# Substitutions in a nanobody against a nucleotidyltransferase family protein

The target is a nucleotidyltransferase family protein from Hyphomicrobiales.

Target sequence: MSKTDVMERLRQDQRDLRSRGVVSAALFGSVARGDAGPESDIDIVVRLDERRVPKGLGFFGFLDDLQQDLGRMLGRSVDVIPEPRPGSRLEREIAKDRSVVF

Starting nanobody, the first parent, numbered sequentially from its first residue: QVQLQESGGGLVQPGGSLRLSCAASGRTFESDAMSWFRQAPGKEREFVATALDVFGLTFYADSVQGRFTVSRDNAKNTVYLQMNSLKPEDTAVYYCAIWSSRRWSVEPDYWGQGTQVTVSS

Structure prediction before any mutation:
């Protein structure tokens, strides 16, 4: 599944994602760079509406559910992370190949 | 091999304070959640606090909110739990735990050995 196919699929699901508290989504990693193999994970970074995010252990379950649902929709292993803190090492790594979906 | 070592437990009077430390080794954990759980005698292990520093997130159990503060020092691969206004019901073995990022589940991937905290007059 190409970068363009992944982005199109995610945009088709945008209304549902926003209803679950996803404010924005972007691809990063090998799919975003265009060098993914057939078995590569799809890496997605999301900005979440803090008013809709569960606290405590519920937060982990929320991310796990989102990750599993997107994996079923895309037919591939999906890794979802929340937006890293500004200035963090992880933010800088993501910025190298970030592709905004919505 | 990932190893977690807790320290800082002990006996303290009600209203007192303790600071727990958990040193992690084996790899860098900057992007992982570092958490504290506790288990009182005859009770199930329960969540206390977590720090997801790279995402700017901290979470606390309701029973400790406002009294406990989780923090971390990534250069030392160490998470801390500052416990203030301690009560007898805080008596438990406190465990350090780590969730690997991108494996968002209700089960941590790594556990420490635990450190005893006893709050008694």
């Amino acid at each position: 599944m190409s970068k363009t196919d992944v982005m199109e699929r995610l945009r088709q699901d945008q209304r549902d994602l926003r209803s679950r508290g996803v404010v924005s989504a972007a691809l990063f990693g090998s799919v975003a760079r265009g060098d993914a193999g057939p078995e590569s994970d799809i890496d997605i970074v999301v900005r979440l509406d803090e008013r809709r995010v569960p606290k405590g252990l519920g937060f982990f379950g929320f991310l796990d559910d989102l990750q599993q649902d997107l994996g079923r929709m895309l037919g591939r292993s999906v890794d979802v992370i929340p937006e890293p803190r500004p200035g963090s090492r992880l933010e800088r790594e993501i910025a190298k190949d970030r592709s905004v979906v919505f | 091999q990932v190893q977690l070592q807790e320290s800082g437990g002990g006996l303290v009077q009600p209203g007192g304070s303790l600071r727990l430390s958990c040193a992690a080794s084996g790899r860098t954990f900057e992007s992982d959640a570092m958490s504290w759980f506790r288990q009182a005698p005859g009770k199930e292990r329960e969540f206390v606090a977590t720090a997801l520093d790279v995402f700017g997130l901290t979470f606390y159990a309701d029973s400790v909110q406002g009294r406990f503060t989780v923090s971390r020092d990534n250069a030392k691969n160490t998470v801390y739990l500052q416990m203030n206004s301690l009560k007898p019901e805080d008596t438990a073995v406190y465990y350090c735990a780590i969730w690997s990022s991108r494996r968002w589940s209700v089960e941590p991937d790594y556990w420490g050995q635990g450190t005893q905290v006893t709050v008694s007059s």

Every structure and every binding outcome described here is computed, and none has been measured.

## W104A

The first candidate replaces the tryptophan at position 104, in CDR3, with alanine. By the model, it is less likely to bind than the parent, which stays in place.

In the parent, W104 lies against the target's F60, L63, D64, Q67 and I81, and its side chain hydrogen-bonds to the backbone of V80. With alanine there, the model doesn't settle on a reliable placement for the residue, so no replacement contacts can be read. The likely reason is size: alanine is too small to fill the space of a tryptophan, and its methyl group cannot form a hydrogen bond.

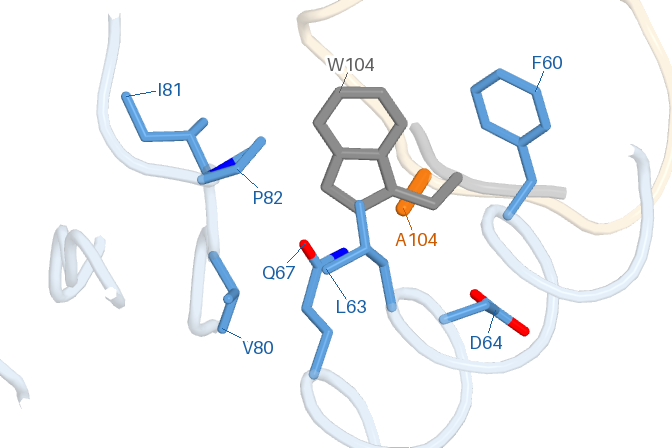
Close-up of W104A, with the old side chain in gray, the new one in orange and target residues including F60, L63, V80 and I81 in blue. These views use one predicted model apiece and draw its polar contacts as dashes; the text goes by what most predictions agree on, which may be fewer bonds.

## D53E/R102I

Two substitutions come together here: D53E in CDR2 and R102I in CDR3. The model rates this candidate about as likely to bind as the parent, so the parent is kept.

D53 begins with a salt bridge to the target's R85 and a hydrogen bond from its own backbone to the same residue. Glutamate retains the backbone bond but not the salt bridge, even though it carries the same negative charge. R102 starts out paired with the target's D43 and D79, and also rests against F28 and D79. Isoleucine has no charge to offer those acids and only grazes Q67 and D79. Losing these charged contacts seems to cost little overall, though a pair cannot show whether one change offsets the other.

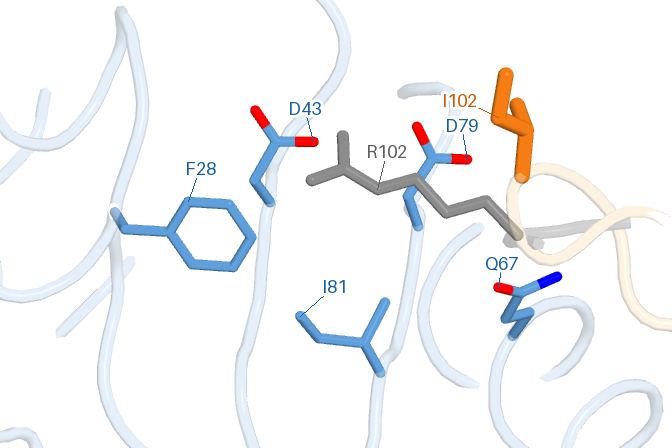
Close-up of R102I, with the target's F28, D43, Q67, D79 and I81.

## F55L/S105V

This candidate joins F55L, in CDR2, to S105V, in CDR3. It comes out less likely to bind, by the model, and the parent is unchanged.

F55 in the parent nestles among the target's I81, P82, P84 and L90, a largely nonpolar group. S105 does little more than brush F60. Neither new side chain is placed with confidence, so the contacts that replace the old ones are unknown. F55 has more to lose, and leucine is smaller than phenylalanine and lacks its aromatic ring, which may matter here. Even so, the two substitutions arrive together, and this result alone cannot assign the loss to either.

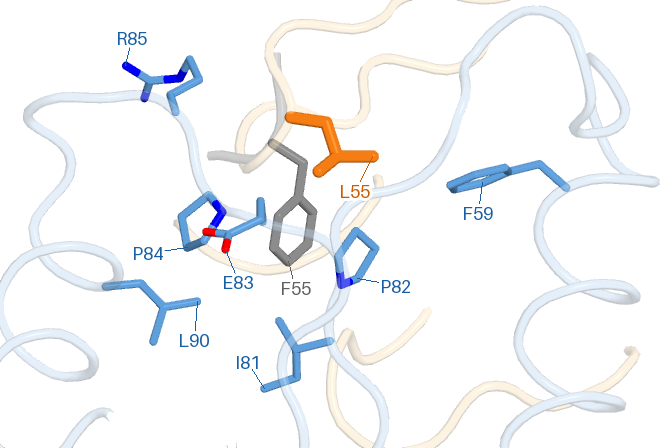
Close-up of F55L, with nearby target residues including I81, P82, P84 and L90.

## F59L/W104Y

F59L in CDR2 is combined with W104Y in CDR3. The parent remains the more likely binder in the prediction, and it carries forward.

The binder's F59 rests on the target's K55, G56 and F59, while W104 has the broad set of contacts described under W104A. The model gives no dependable position for either replacement. Both substitutions shrink a large aromatic side chain: leucine gives up the ring altogether, and tyrosine keeps a ring but a smaller one. Reduced coverage of the target is a reasonable inference, but the shares of the two positions cannot be separated.

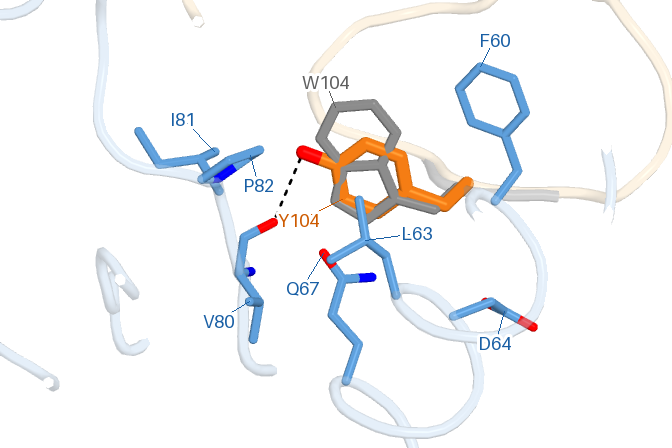
Close-up of W104Y, with target residues including F60, L63, D64, V80 and I81.

## A33P/V54A

Here A33P, in CDR1, is paired with V54A, in CDR2. The candidate is more likely to bind than the parent, by the model, and becomes the new parent.

The contacts don't account for the gain. Position 33 touches the target's F60 both before and after. Position 54 keeps its backbone-to-backbone hydrogen bond with R85, while the smaller alanine no longer reaches L90. Elsewhere, R102 loses its salt bridge with D43 and its packing against D79. On paper the interface is slightly poorer, yet the prediction improves. Proline is more rigid than alanine, which might help hold CDR1 in shape, but nothing in the contacts confirms this, and the pair leaves open which substitution matters.

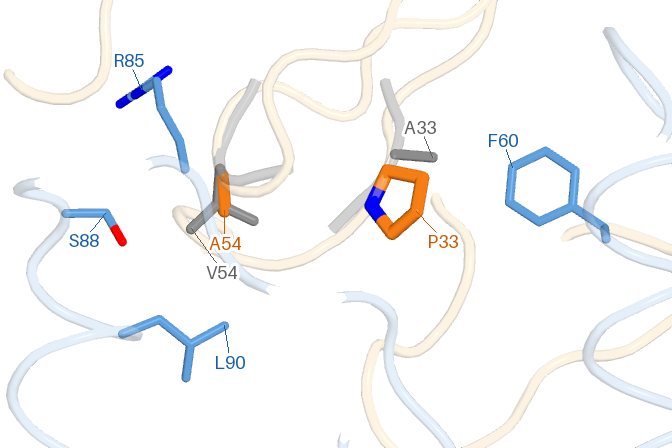
Close-up of V54A and A33P, with the target's F60, R85, S88 and L90.

## T28I

A single substitution, T28I, swaps a polar threonine in CDR1 for a nonpolar isoleucine. The model makes this candidate far more likely to bind than the parent, and it takes over as parent.

Neither side chain makes a lasting contact with the target, so the interface offers no explanation. Any benefit would have to be indirect, perhaps through the way the loop packs against the rest of the nanobody, but that is conjecture. Since the substitution stands alone, the predicted gain does belong to it, even though its cause stays hidden.

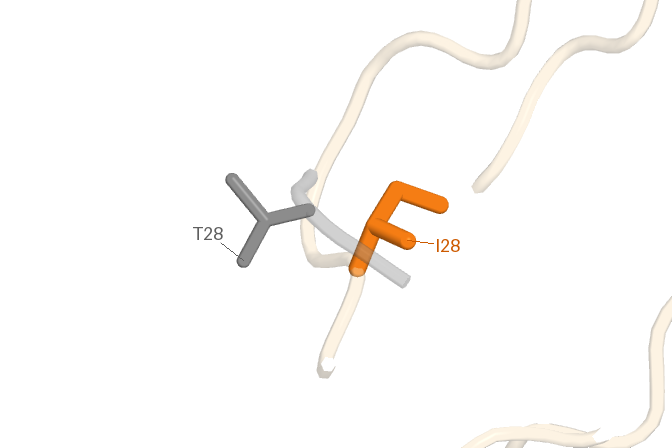
Close-up of T28I, where no target residue is close enough to be drawn.

## S35L/F55P

S35L, in CDR1, and F55P, in CDR2, are made together. By the model the result is far less likely to bind, and the T28I design remains the parent.

S35 has no steady contact with the target in the parent, and L35 only lightly meets the target's L57 and F60. F55 now sits on I81, P82 and L90; P55 leaves all of them and rests on R85 instead. The neighborhood shifts too. The binder's F47 reaches G56, and its A54 and L57 reach P82, but L52 loses F60, and the backbone hydrogen bonds from D53 and A54 to R85 disappear. Proline's small, nonaromatic side chain is probably a poor stand-in for phenylalanine, although S35L may contribute to the loss.

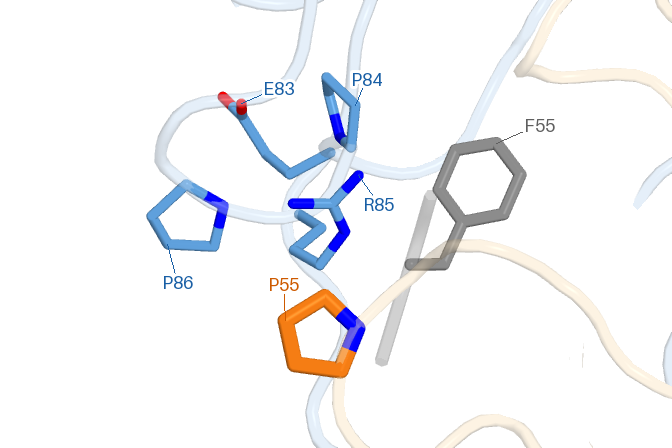
Close-up of F55P, with the old binder laid onto the new pose beside the target's E83, P84, R85 and P86.

## D53L

At position 53 in CDR2, leucine takes the place of aspartate. The candidate is less likely to bind than the parent, by the model, so the parent stands.

L53 keeps the hydrogen bond from its backbone to the target's R85 but loses the salt bridge. That loss is not a full explanation, because D53E/R102I also gives up this salt bridge and is predicted to bind about as well as its parent. A better inference is that leucine itself suits the spot badly: it sets a nonpolar side chain beside a charged arginine.

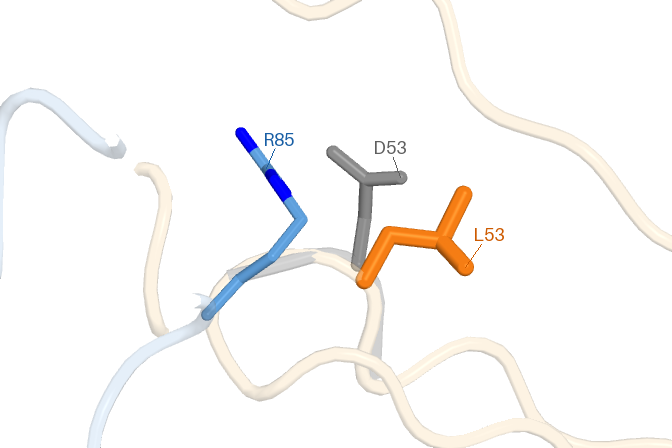
Close-up of D53L, with the target's R85.

## F55L

F55L returns, this time alone and on the current parent. It is far less likely to bind, by the model, and is not carried forward.

Phenylalanine touches the target's I81, P82 and L90, whereas leucine holds on to P82 only. Leucine is nonpolar too, so polarity is not the issue; its smaller size and missing ring are the likely reasons that it covers less of this surface. With no second substitution present, the predicted loss can be assigned to position 55. It agrees with the weaker showing of F55L/S105V on the earlier parent.

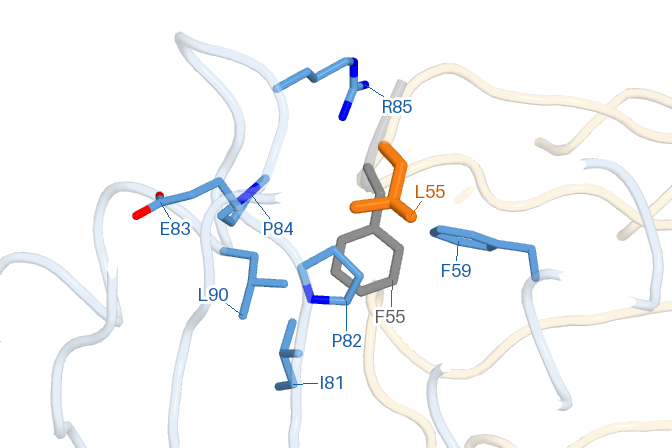
Close-up of F55L in the later parent, with target residues including I81, P82, R85 and L90.

## L52M/R103M

Methionine enters at two places, L52 in CDR2 and R103 in CDR3. In the prediction this candidate is far less likely to bind, and the parent is retained.

L52 lies on the target's F59 and F60. R103 does several things at once: it forms a salt bridge with D79, packs against I81 and hydrogen-bonds to Q67 through its backbone. Neither methionine is positioned reliably by the model. Methionine is uncharged, so it cannot replace the salt bridge, which is a plausible source of trouble. The swap at L52, one nonpolar side chain for another, is milder chemically, but the pair does not prove it harmless.

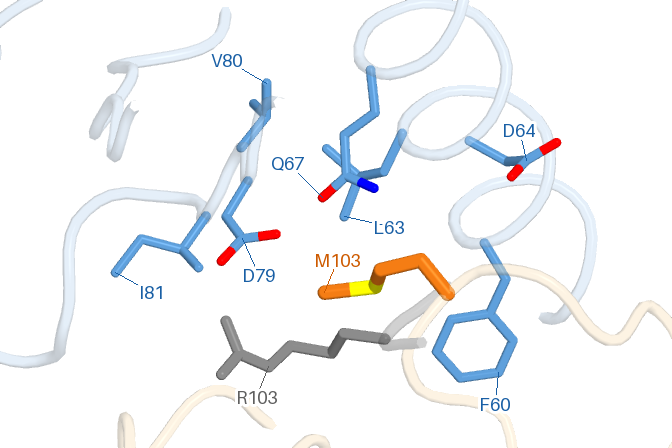
Close-up of R103M, with target residues including Q67, D79, V80 and I81.

## G56M/R103L

This candidate puts methionine at G56, in CDR2, and leucine at R103, in CDR3. Again the model finds it far less likely to bind than the parent, which does not change.

G56 has only a passing contact with the target's R85, while R103 has the salt bridge and other contacts just described. Both new residues lack a trustworthy placement. Leucine, like methionine, has no charge to pair with D79, so the two candidates altered at R103 are consistent with a need for arginine. Each has a partner substitution, however, and here a bulky side chain replacing glycine could also do harm.

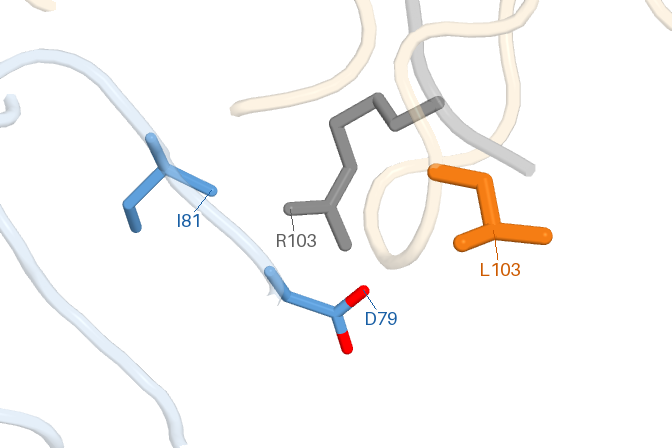
Close-up of R103L, with the target's D79 and I81.

## S35W

A tryptophan replaces the small serine at position 35 in CDR1. The candidate is less likely to bind, by the model, and the parent is kept.

This happens despite added contact. W35 lies against the target's L57 and F60, where serine has no steady contact; T50 and the binder's F59 also gain F60, and W104 gains I81. The only listed loss is between the binder's F59 and K55. The contacts therefore don't explain the outcome. Tryptophan is much larger than serine, and making room for it may cost more than the new contacts return, but that is only an inference.

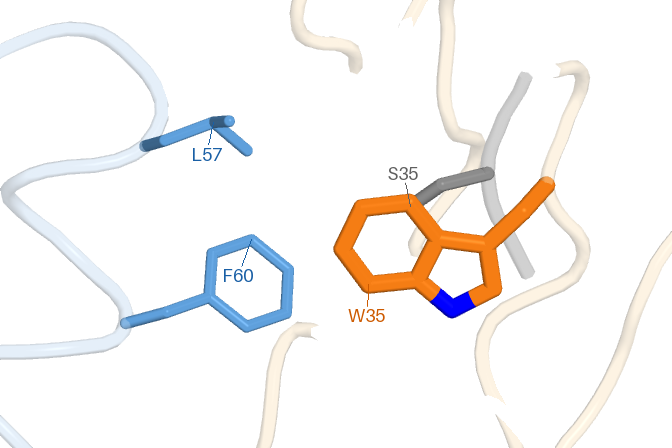
Close-up of S35W, with the target's L57 and F60.

## L52D

L52, in CDR2, becomes aspartate. By the model this candidate is far less likely to bind than the parent, which remains in place.

Leucine rests on the target's F59 and F60, and aspartate makes no steady contact with the target at all. The probable reason is polarity: a charged side chain gains little from two aromatic, nonpolar neighbors and gives up the favorable burial that leucine enjoys.

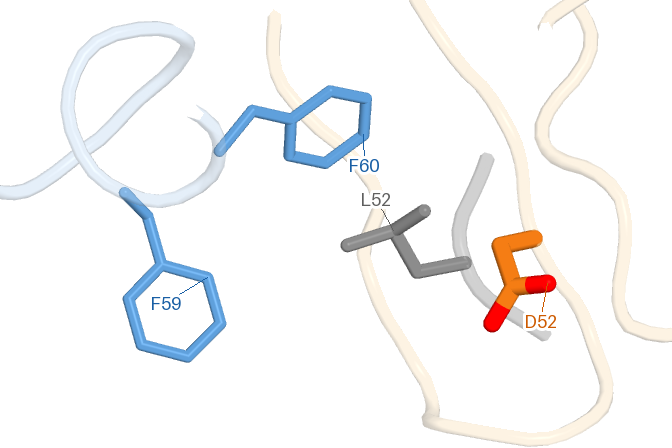
Close-up of L52D, with the target's F59 and F60.

## L52E

The same position now receives glutamate, which is longer than aspartate but equally charged. Once more the candidate is far less likely to bind, in the model's estimate, and the parent holds.

E52 leaves F59 and F60 and makes only slight contact with the target's R85. Around it, D53 loses its salt bridge with that arginine, the binder's F59 loses K55 and R103 loses I81, while F55 gains P84. Extra length does not rescue the position, which fits the inference that negative charge is unsuited to this aromatic patch.

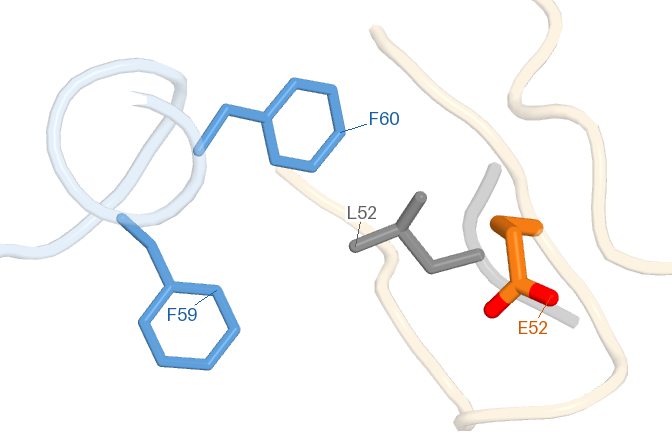
Close-up of L52E, with the target's F59 and F60.

## W99Y

In CDR3, tyrosine replaces the tryptophan at position 99. The model sees the candidate as about as likely to bind as the parent, so nothing is carried forward.

Both side chains pack against the target's F60, and W104 additionally picks up I81. Tyrosine is smaller but still aromatic, which probably lets it preserve the contact with F60.

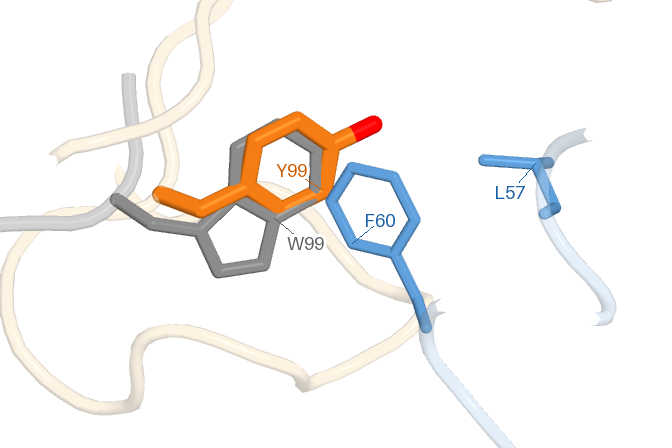
Close-up of W99Y, with the target's L57 and F60.

## S35V/D53G

The last candidate combines S35V, in CDR1, with D53G, in CDR2. Its predicted chance of binding is about the same as the parent's, and the parent stays.

V35 gains contact with the target's F60, and F47 gains G56. G53 keeps the backbone hydrogen bond to R85 but, having no side chain, cannot form the salt bridge. Glycine also avoids putting a nonpolar side chain beside the arginine, which may be why it fares better than leucine. A small benefit from V35 could equally be masking a small cost at position 53.

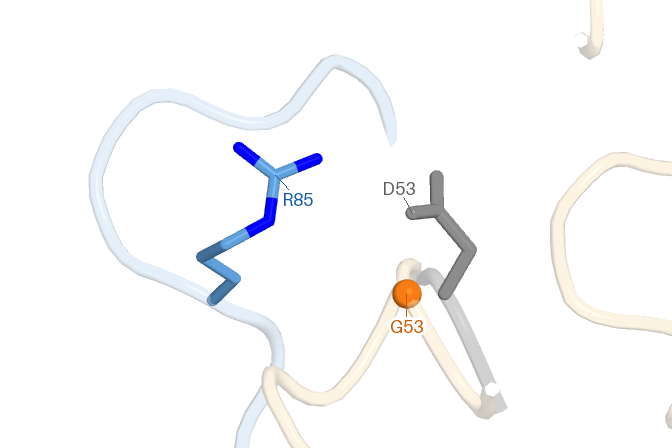
Close-up of D53G, with the target's R85.

## The final design

The best design overall is the parent that has stood since T28I. It carries T28I, A33P and V54A, and the model makes it far more likely to bind than the starting nanobody.

Final sequence: QVQLQESGGGLVQPGGSLRLSCAASGRIFESDPMSWFRQAPGKEREFVATALDAFGLTFYADSVQGRFTVSRDNAKNTVYLQMNSLKPEDTAVYYCAIWSSRRWSVEPDYWGQGTQVTVSS

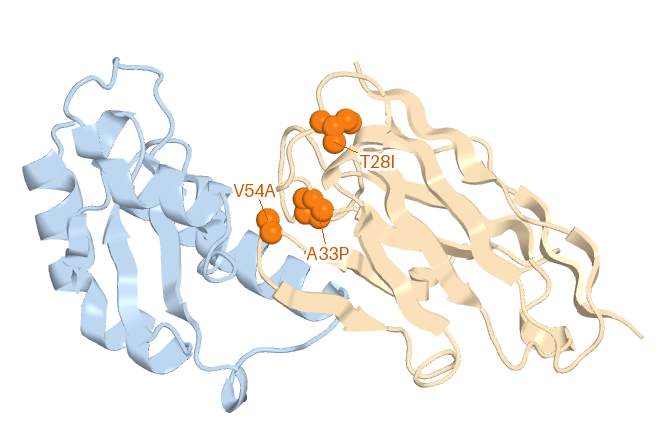
The whole final complex, with the target in pale blue, the binder in pale orange and the side chains that differ from the start as orange spheres.

## What this target wants from a binder

The predictions favor a nonpolar, partly aromatic binding surface, with charge placed only where the target can answer it. Position 52 should meet the target's F59 and F60 with leucine; either acid there is strongly disfavored. Position 55 should keep phenylalanine against I81, P82 and L90, since leucine alone is a large step down. Position 104 wants tryptophan: alanine is disfavored by itself, and tyrosine is so far seen only beside F59L. Position 99 is more forgiving, and tyrosine serves about as well as tryptophan against F60.

Among the charged positions, R103 appears worth keeping opposite D79, although both of its replacements came with a second substitution. Position 53 needs its salt bridge less than its contacts suggest. Glutamate and glycine are tolerated in their pairs, while leucine is disfavored beside R85.

Away from the main contacts, isoleucine at 28 is strongly favored for reasons the interface does not show, and P33 with A54 is favored as a pair. At position 35, tryptophan is best avoided even though it adds contacts. More contact, then, is not by itself a sign of a better predicted binder.